# Fitting a minibinder to the helical face of a cytochrome c

The binder covered a mostly helical surface of cytochrome c from Bacterioplanoides, with basic side chains at one end, a small hydrophobic patch in the middle and many glutamines beyond it. All structures and binding outcomes here were computed, and none came from an assay.

Target: MRLLTVTTAALLLFTHTGQADTAPIDSRQVVELNKEQQAFVLDHMKSMLETISTIQSDLAQGQAELVAQRVKALKTNEHQNKPRGLGKSFPKGFRAMSQQMNQHWEVLLKPTTDDKKIQQELHLILNQCNACHRSYQLKR

Starting binder, 85 residues: DIEDLIEDYFDEGVDRFFRRLNQLGIFVNELLSSGEFREFLEDAERKLRRRVLKKGGKVSPEEIRRLAFEAFMEAFREALRRRRR

Predicted starting complex, target first:
């Protein structure tokens, strides 16, 4: 049963994702949010990507000292705009992945000029973005 | 109810587990692929539930925190063992 389940699921995901544009065999868990919550989550994801891009530009210009204020701005905006009850709307695995990602953002809140450390934290943040995006989808 | 407590302690347990490992320079989301990471979290929840139910009766917050950390460590070790194969 375990051998069949693993083999079948892997084959179905491999073959069906290549053959179907919809996600009827999509193993990603649907996250159900109300309109306000969904708008915030989508906007915050864009804000995180923009912040990563800005941090990369800061590093390319030798301005690592600006990184902490970029992250502070991101966190301030999140705090000011986060809808009530959002955390309870997430599956526990989603919250866990968000918590792991946020711990790496927290490291970047501390001022530093260590470019290698900043790059390492960005890499770990992006790893978590990928893990979450391969595991969950928002309901339309 | 016991399910709400398990969910709350799962959330606290994952935060403490990742924080401890990250401080040691051990990054689970680098060592496990996306699918392995999700499987690890599901396994950790099952292990936590099993440990809480085995204790039966009242379990102190300190005991549940310890059980959660143990569940996450066990799930992590098993995920790493599966990776070696």
């Amino acid at each position: 049963m375990r051998l069949l389940t693993v083999t079948t699921a892997a084959l179905l995901l491999f073959t069906h994702t290549g053959q179907a544009d919809t996600a009827p065999i999509d193993s990603r868990q649907v996250v159900e949010l109300n309109k306000e919550q969904q708008a915030f989550v989508l906007d915050h994801m864009k804000s995180m990507l923009e912040t990563i891009s800005t941090i990369q530009s800061d590093l390319a210009q030798g301005q690592a000292e600006l990184v902490a204020q970029r992250v502070k701005a991101l966190k301030t905006n999140e705090h000011q705009n986060k809808p009530r009850g959002l955390g309870k709307s997430f599956p526990k695995g989603f919250r866990a992945m968000s918590q792991q990602m946020n711990q790496h953002w927290e490291v970047l809140l501390k001022p530093t000029t260590d470019d290698k450390k900043i790059q390492q934290e960005l890499h770990l943040i992006l790893n978590q973005c990928n893990a979450c995006h391969r595991s969950y989808q928002l309901k339309r | 109810d016991i399910e709400d407590l398990i969910e709350d302690y799962f959330d606290e347990g994952v935060d403490r587990f990742f924080r401890r490992l990250n401080q040691l320079g051990i990054f689970v989301n680098e060592l496990l692929s996306s699918g392995e990471f999700r499987e690890f979290l599901e396994d950790a929840e099952r292990k936590l539930r099993r440990r809480v139910l085995k204790k039966g009766g009242k379990v102190s917050p300190e005991e549940i925190r310890r059980l959660a950390f143990e569940a996450f460590m066990e799930a992590f070790r098993e995920a790493l063992r599966r990776r070696r194969r």

Each design added mutations to the best binder so far, called the working design.

## Helices 1 and 2 and the connecting loop

The first design combined F10L, F27L, N29S and L41I, and was predicted to bind far more loosely than the start. Binder F10 had rested on target K92, F27 on H104, Q120 and L124, and L41 on A96 and M97, while N29 hydrogen-bonded to L124, N127 and Q128. No reliable pose emerged to show which mutation mattered.

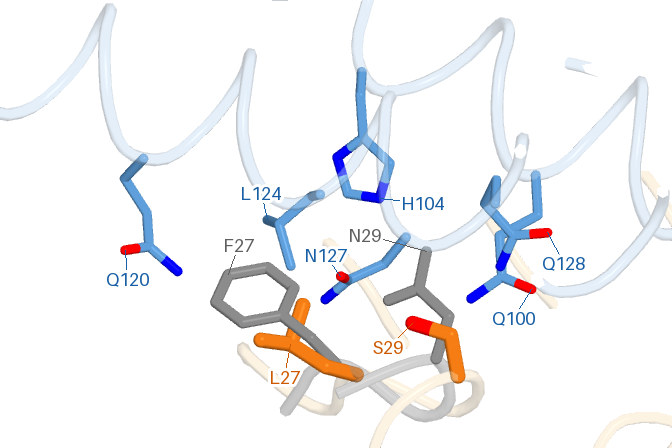
Binder N29S and F27L near target H104, L124, N127 and Q128, with old side chains gray, new ones orange and target residues blue. Throughout, dashed lines are the polar contacts of just the one model drawn; the description keeps to bonds found in a majority of the models.

L41A, in helix 2, looked like an improvement in the predictions and became the working design. Alanine only grazed target K92, G93 and A96, but binder F18 gained contact with A96, and E7 replaced E45 as the salt-bridge partner of K92. Removing bulk may have let helix 1 settle more comfortably.

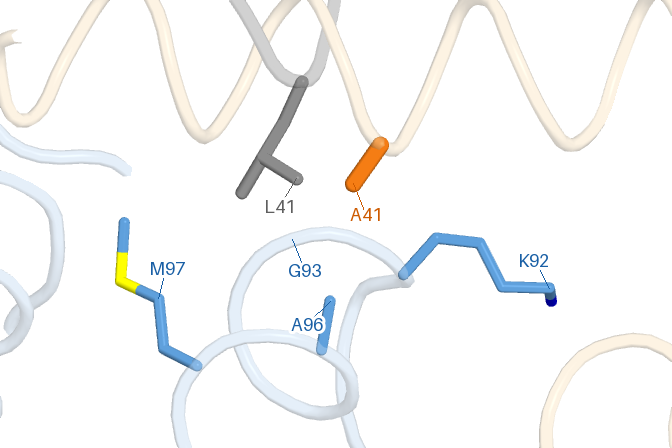
L41A beside target K92, G93, A96 and M97.

Adding R19Q and E30D sharply loosened the predicted grip. In helix 1, R19 had contacted target Q103 and paired with E106; neutral glutamine merely brushed Q103. In the loop, the shorter D30 lost the contacts E30 had made with target H123 and L124, and binder N29 also lost contacts. Either mutation could have been responsible.

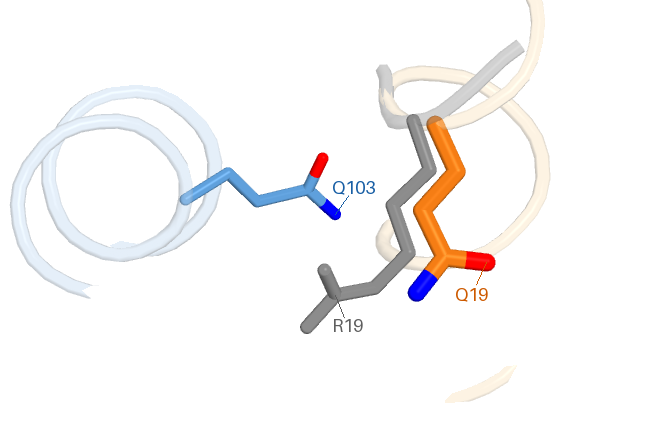
R19Q near target Q103, with the old binder laid onto the new pose.

## Helix 1 opposite target R95

D11H was predicted to bind more loosely than the working design. Histidine lay against target R95 and hydrogen-bonded to it and Q99, but the aspartate's salt bridge to R95 was gone.

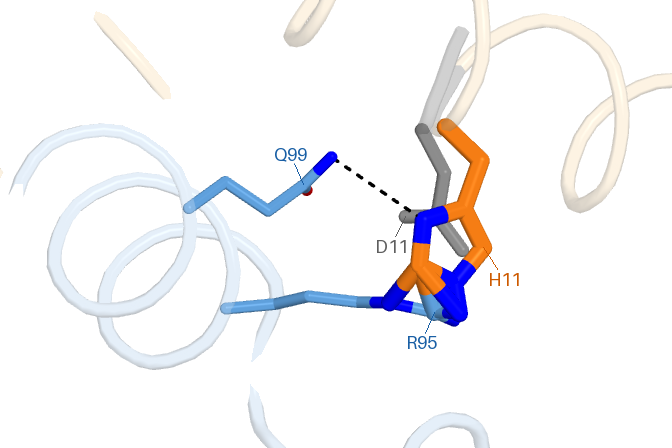
D11H beside target R95 and Q99.

Honestly, D11Q looked like a predicted step backward too. Glutamine also hydrogen-bonded to target R95 and Q99, and binder D15 picked up Q99. Both replacements traded a charge pair for neutral hydrogen bonds, suggesting that the negative charge was what counted opposite this arginine.

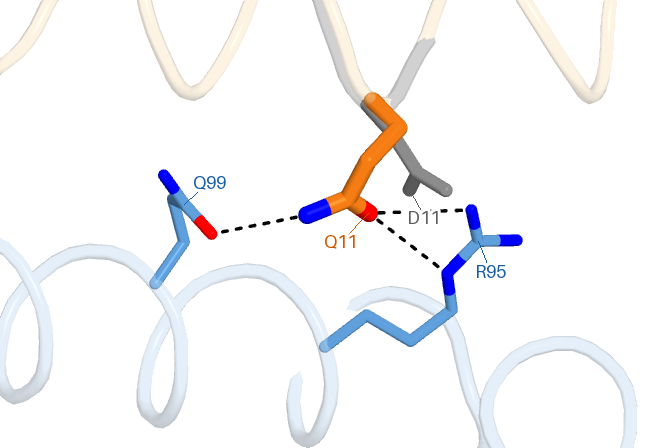
D11Q beside target R95 and Q99.

Grafting on F10Y, D11Y, F18I and A41V greatly weakened the modelled grip and left no dependable pose. The set removed the acid facing target R95, added a hydroxyl near K92, took away the ring against A96 and Q100, and restored bulk at binder position 41. Their separate effects were unknown.

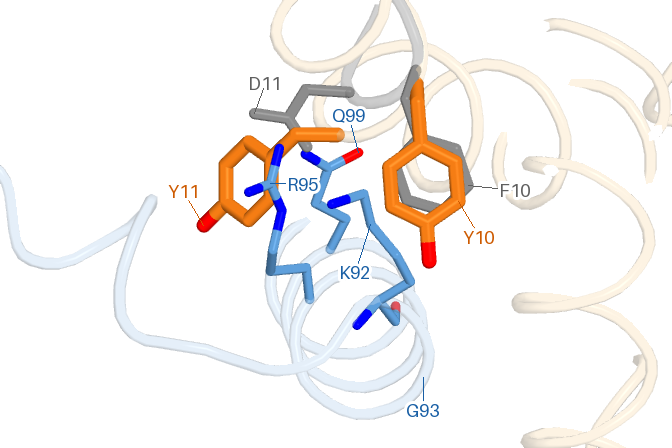
D11Y and F10Y near target K92, R95 and Q99, with the variant laid onto the earlier design's pose.

## The loop and the flanking helices

N29A alone was predicted to bind far more loosely. This loop asparagine had nestled against target Q100 and Q128, hydrogen-bonding to Q128 and the L124 backbone, and through its own backbone to N127. Alanine only skimmed the glutamines. Its methyl group probably lacked the reach and polarity to anchor the loop.

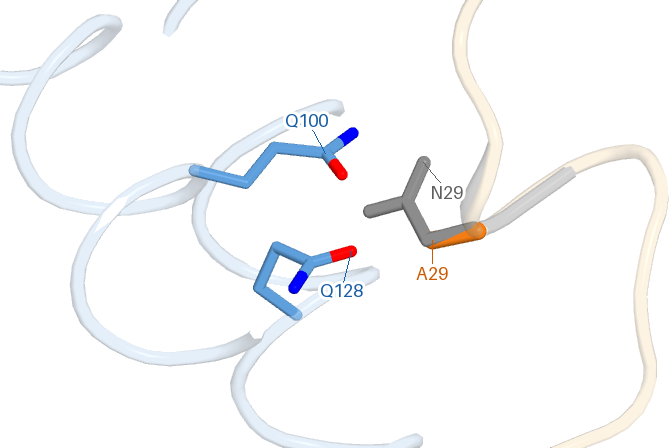
N29A near target Q100 and Q128, with the old binder laid onto the new pose.

E7Q with F27L looked like a large step backward in the model, with no convincing pose. Binder E7 had formed salt bridges with target K92 and R95, and F27 had covered H104 and L124. Neutralizing E7 was a plausible cause, but the loop mutation could not be excluded.

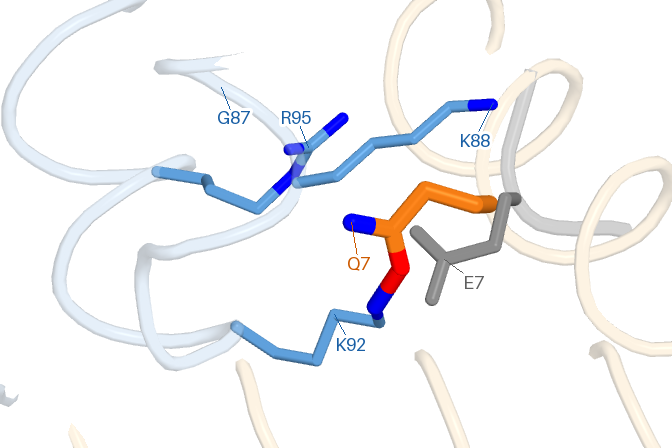
E7Q near target K88, K92 and R95.

S34P, in helix 2, left the predicted grip about unchanged and was not kept. Proline gave up serine's hydrogen bonds to target A131 and S135 but still sat against A131 and R134. A compact fit apparently sufficed here.

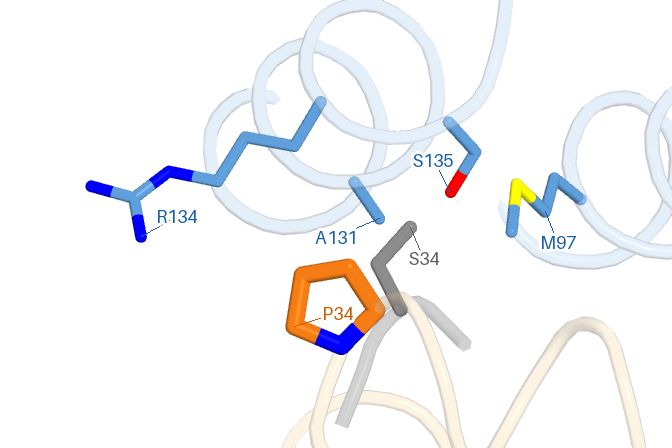
S34P beside target A131, R134 and S135.

F27H with E45R was expected to bind far more loosely, and could not be placed reliably. Histidine made the ring facing target H104 and L124 more polar, while arginine put a positive charge where the binder met K92. Either could have hurt.

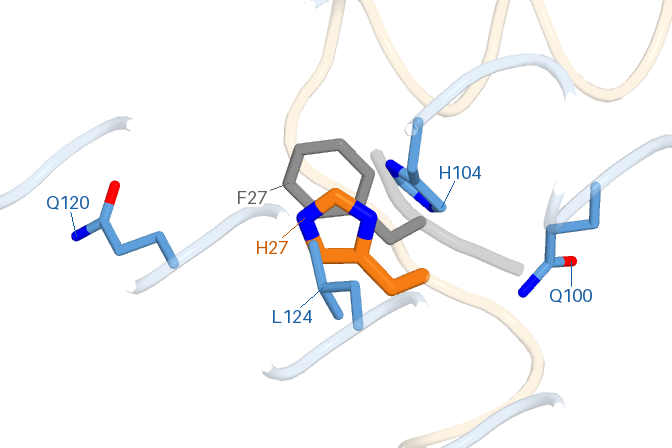
F27H near target H104, Q120 and L124.

The E30Q and E42L mutant looked like a computed step backward. Binder Q30 stayed against target L124 but lost the hydrogen bond to H123, while L42, in helix 2, lost a faint contact with target Q29. Helix 1 also shed hydrogen bonds to Q103, so the cause remained unclear.

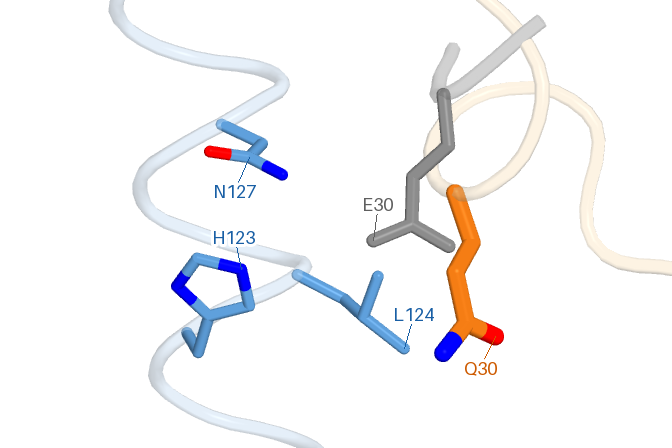
E30Q near target H123, L124 and N127.

## Along helix 1 and across to helix 2

Putting V14Y on the working design loosened its predicted grip. Tyrosine touched the same target residues as valine, A96 and Q99. Farther away, binder S34 lost hydrogen bonds, although S34P had tolerated that. The larger ring may have shifted the binder, but the contacts offered no clear explanation.

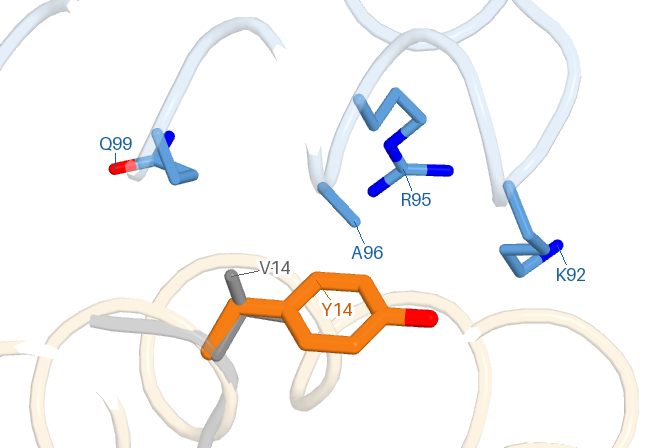
V14Y beside target A96 and Q99.

N22Y with E45D was predicted to bind more tightly, and both were carried forward. N22, in helix 1, had only hydrogen-bonded to target Q103. Tyrosine spread across Q103, H104, V107 and E121 and hydrogen-bonded to K117 and E121, a setting suited to a ring with a polar tip. Binder D45 meanwhile formed a salt bridge with target K92, so neither mutation could claim sole credit.

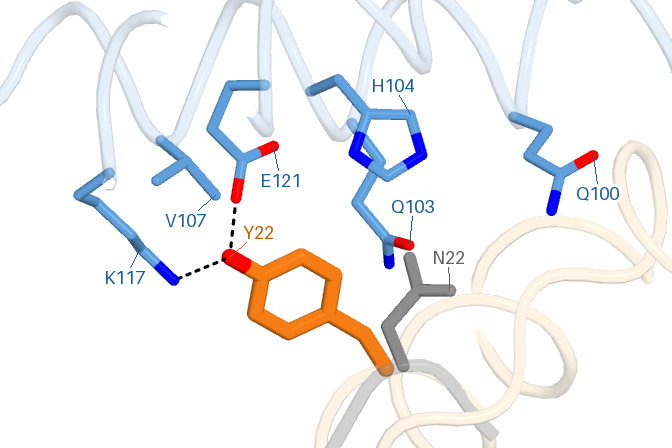
N22Y among target Q103, H104, V107, K117 and E121.

E7W, V14T, F27W and R38T together looked like a major predicted setback, with no trustworthy pose. They removed the acid between target K92 and R95, added polarity near A96, enlarged the ring against H104 and L124, and shortened the side chain reaching Q29 and Y136. No single culprit could be identified.

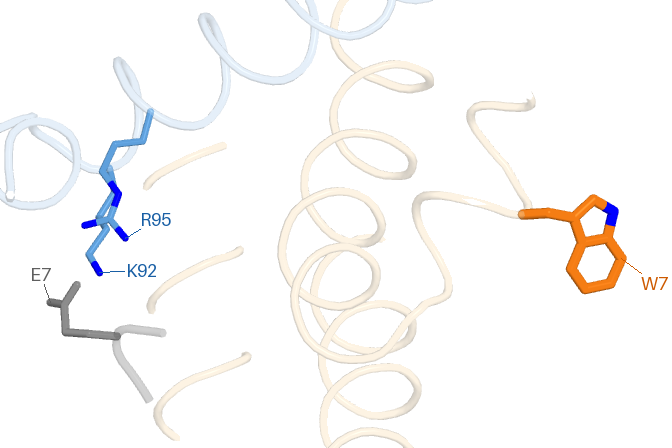
E7W near target K92 and R95, with the variant laid onto the earlier design's pose.

Grafting on Q23D, L24E, R38K and D43R improved the modelled grip, giving the next working design. Binder positions 23, 24 and 43 had no lasting target contact before or after, and K38 kept arginine's contacts with target Q29 and Y136. Binder D11 gained contact with Q99, and F72 in helix 3 reached A96 as V14 left it. These small shifts did not readily explain the gain.

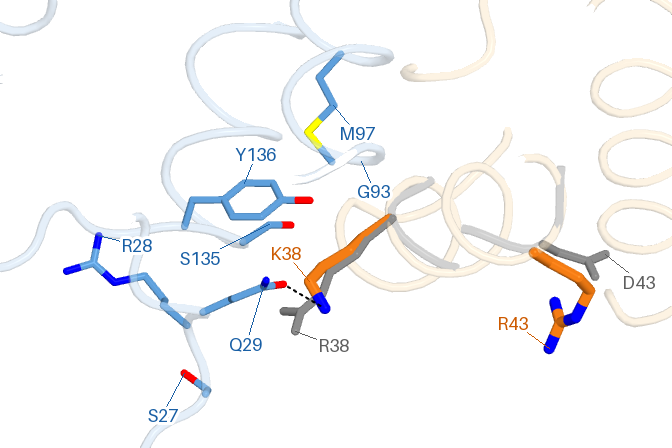
R38K and D43R, with target Q29, S135 and Y136.

## The basic patch and the loop

E7R, D15A, A41D and D45E together were predicted to bind far more loosely, and no pose was well supported. Arginine faced target K92 and R95 with like charge, and D41 brought a charge next to G93 and A96. Binder D15 had only brushed Q99, and D45 had leaned on K92. Charge reversal at position 7 was a reasonable suspect, but was never tested alone.

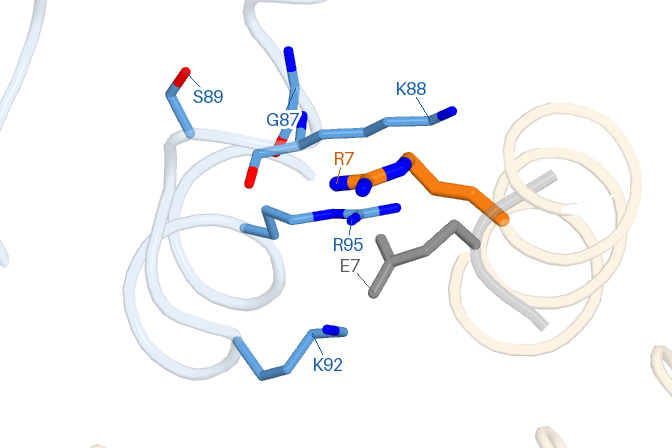
E7R near target K88, K92 and R95, with the variant laid onto the earlier design's pose.

F27I looked like an improvement in the model and was kept. Isoleucine met target H104 and L124 just as phenylalanine had. Binder D4 gained a salt bridge with K88, while R19 lost its bridge to E106. Binder N29 exchanged hydrogen bonds to Q128 and the L124 backbone for one to the N127 backbone. The branched side chain may have reseated the loop. F27L had appeared only alongside other mutations, so leucine's own effect stayed unknown.

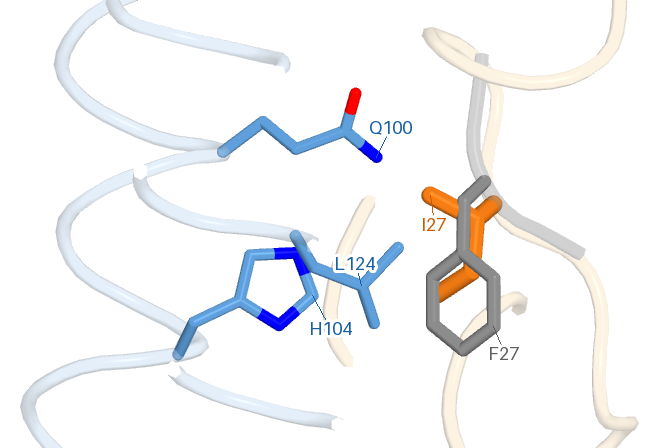
F27I beside target Q100, H104 and L124.

## What this surface wanted

The best design carried N22Y, Q23D, L24E, F27I, R38K, L41A, D43R and E45D. It was predicted to bind far better than the start, with a confidently modelled interface.

Final binder: DIEDLIEDYFDEGVDRFFRRLYDEGIIVNELLSSGEFKEFAERADRKLRRRVLKKGGKVSPEEIRRLAFEAFMEAFREALRRRRR

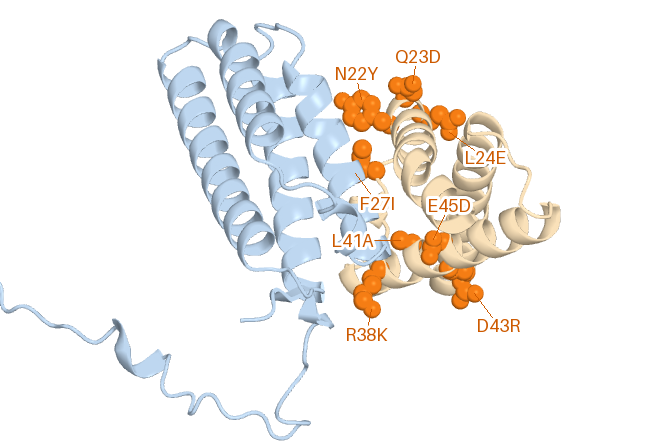
The final complex, with the target pale blue, the binder pale orange and side chains that differ from the start as orange spheres.

The predictions favored binder acids facing target K88, K92 and R95. The evidence was clearest for D11, with D4 and E7 also forming salt bridges. In the middle, binder F18, F37 and F72 covered target A96, while alanine beat leucine at position 41 and valine beat tyrosine at 14.

Farther along, they favored asparagine at binder position 29 and a branched hydrophobic residue at 27, against target H104 and L124. Tyrosine at 22 and lysine at 38 fitted well, though both arrived with other mutations. Position 34 accepted serine or proline.

The clearest things to avoid were neutralizing D11, trimming N29 to alanine, and bulky side chains at 14 or 41. More tentatively, the predictions also argued against positive charges on the binder at 7 or 45, facing the target's basic patch.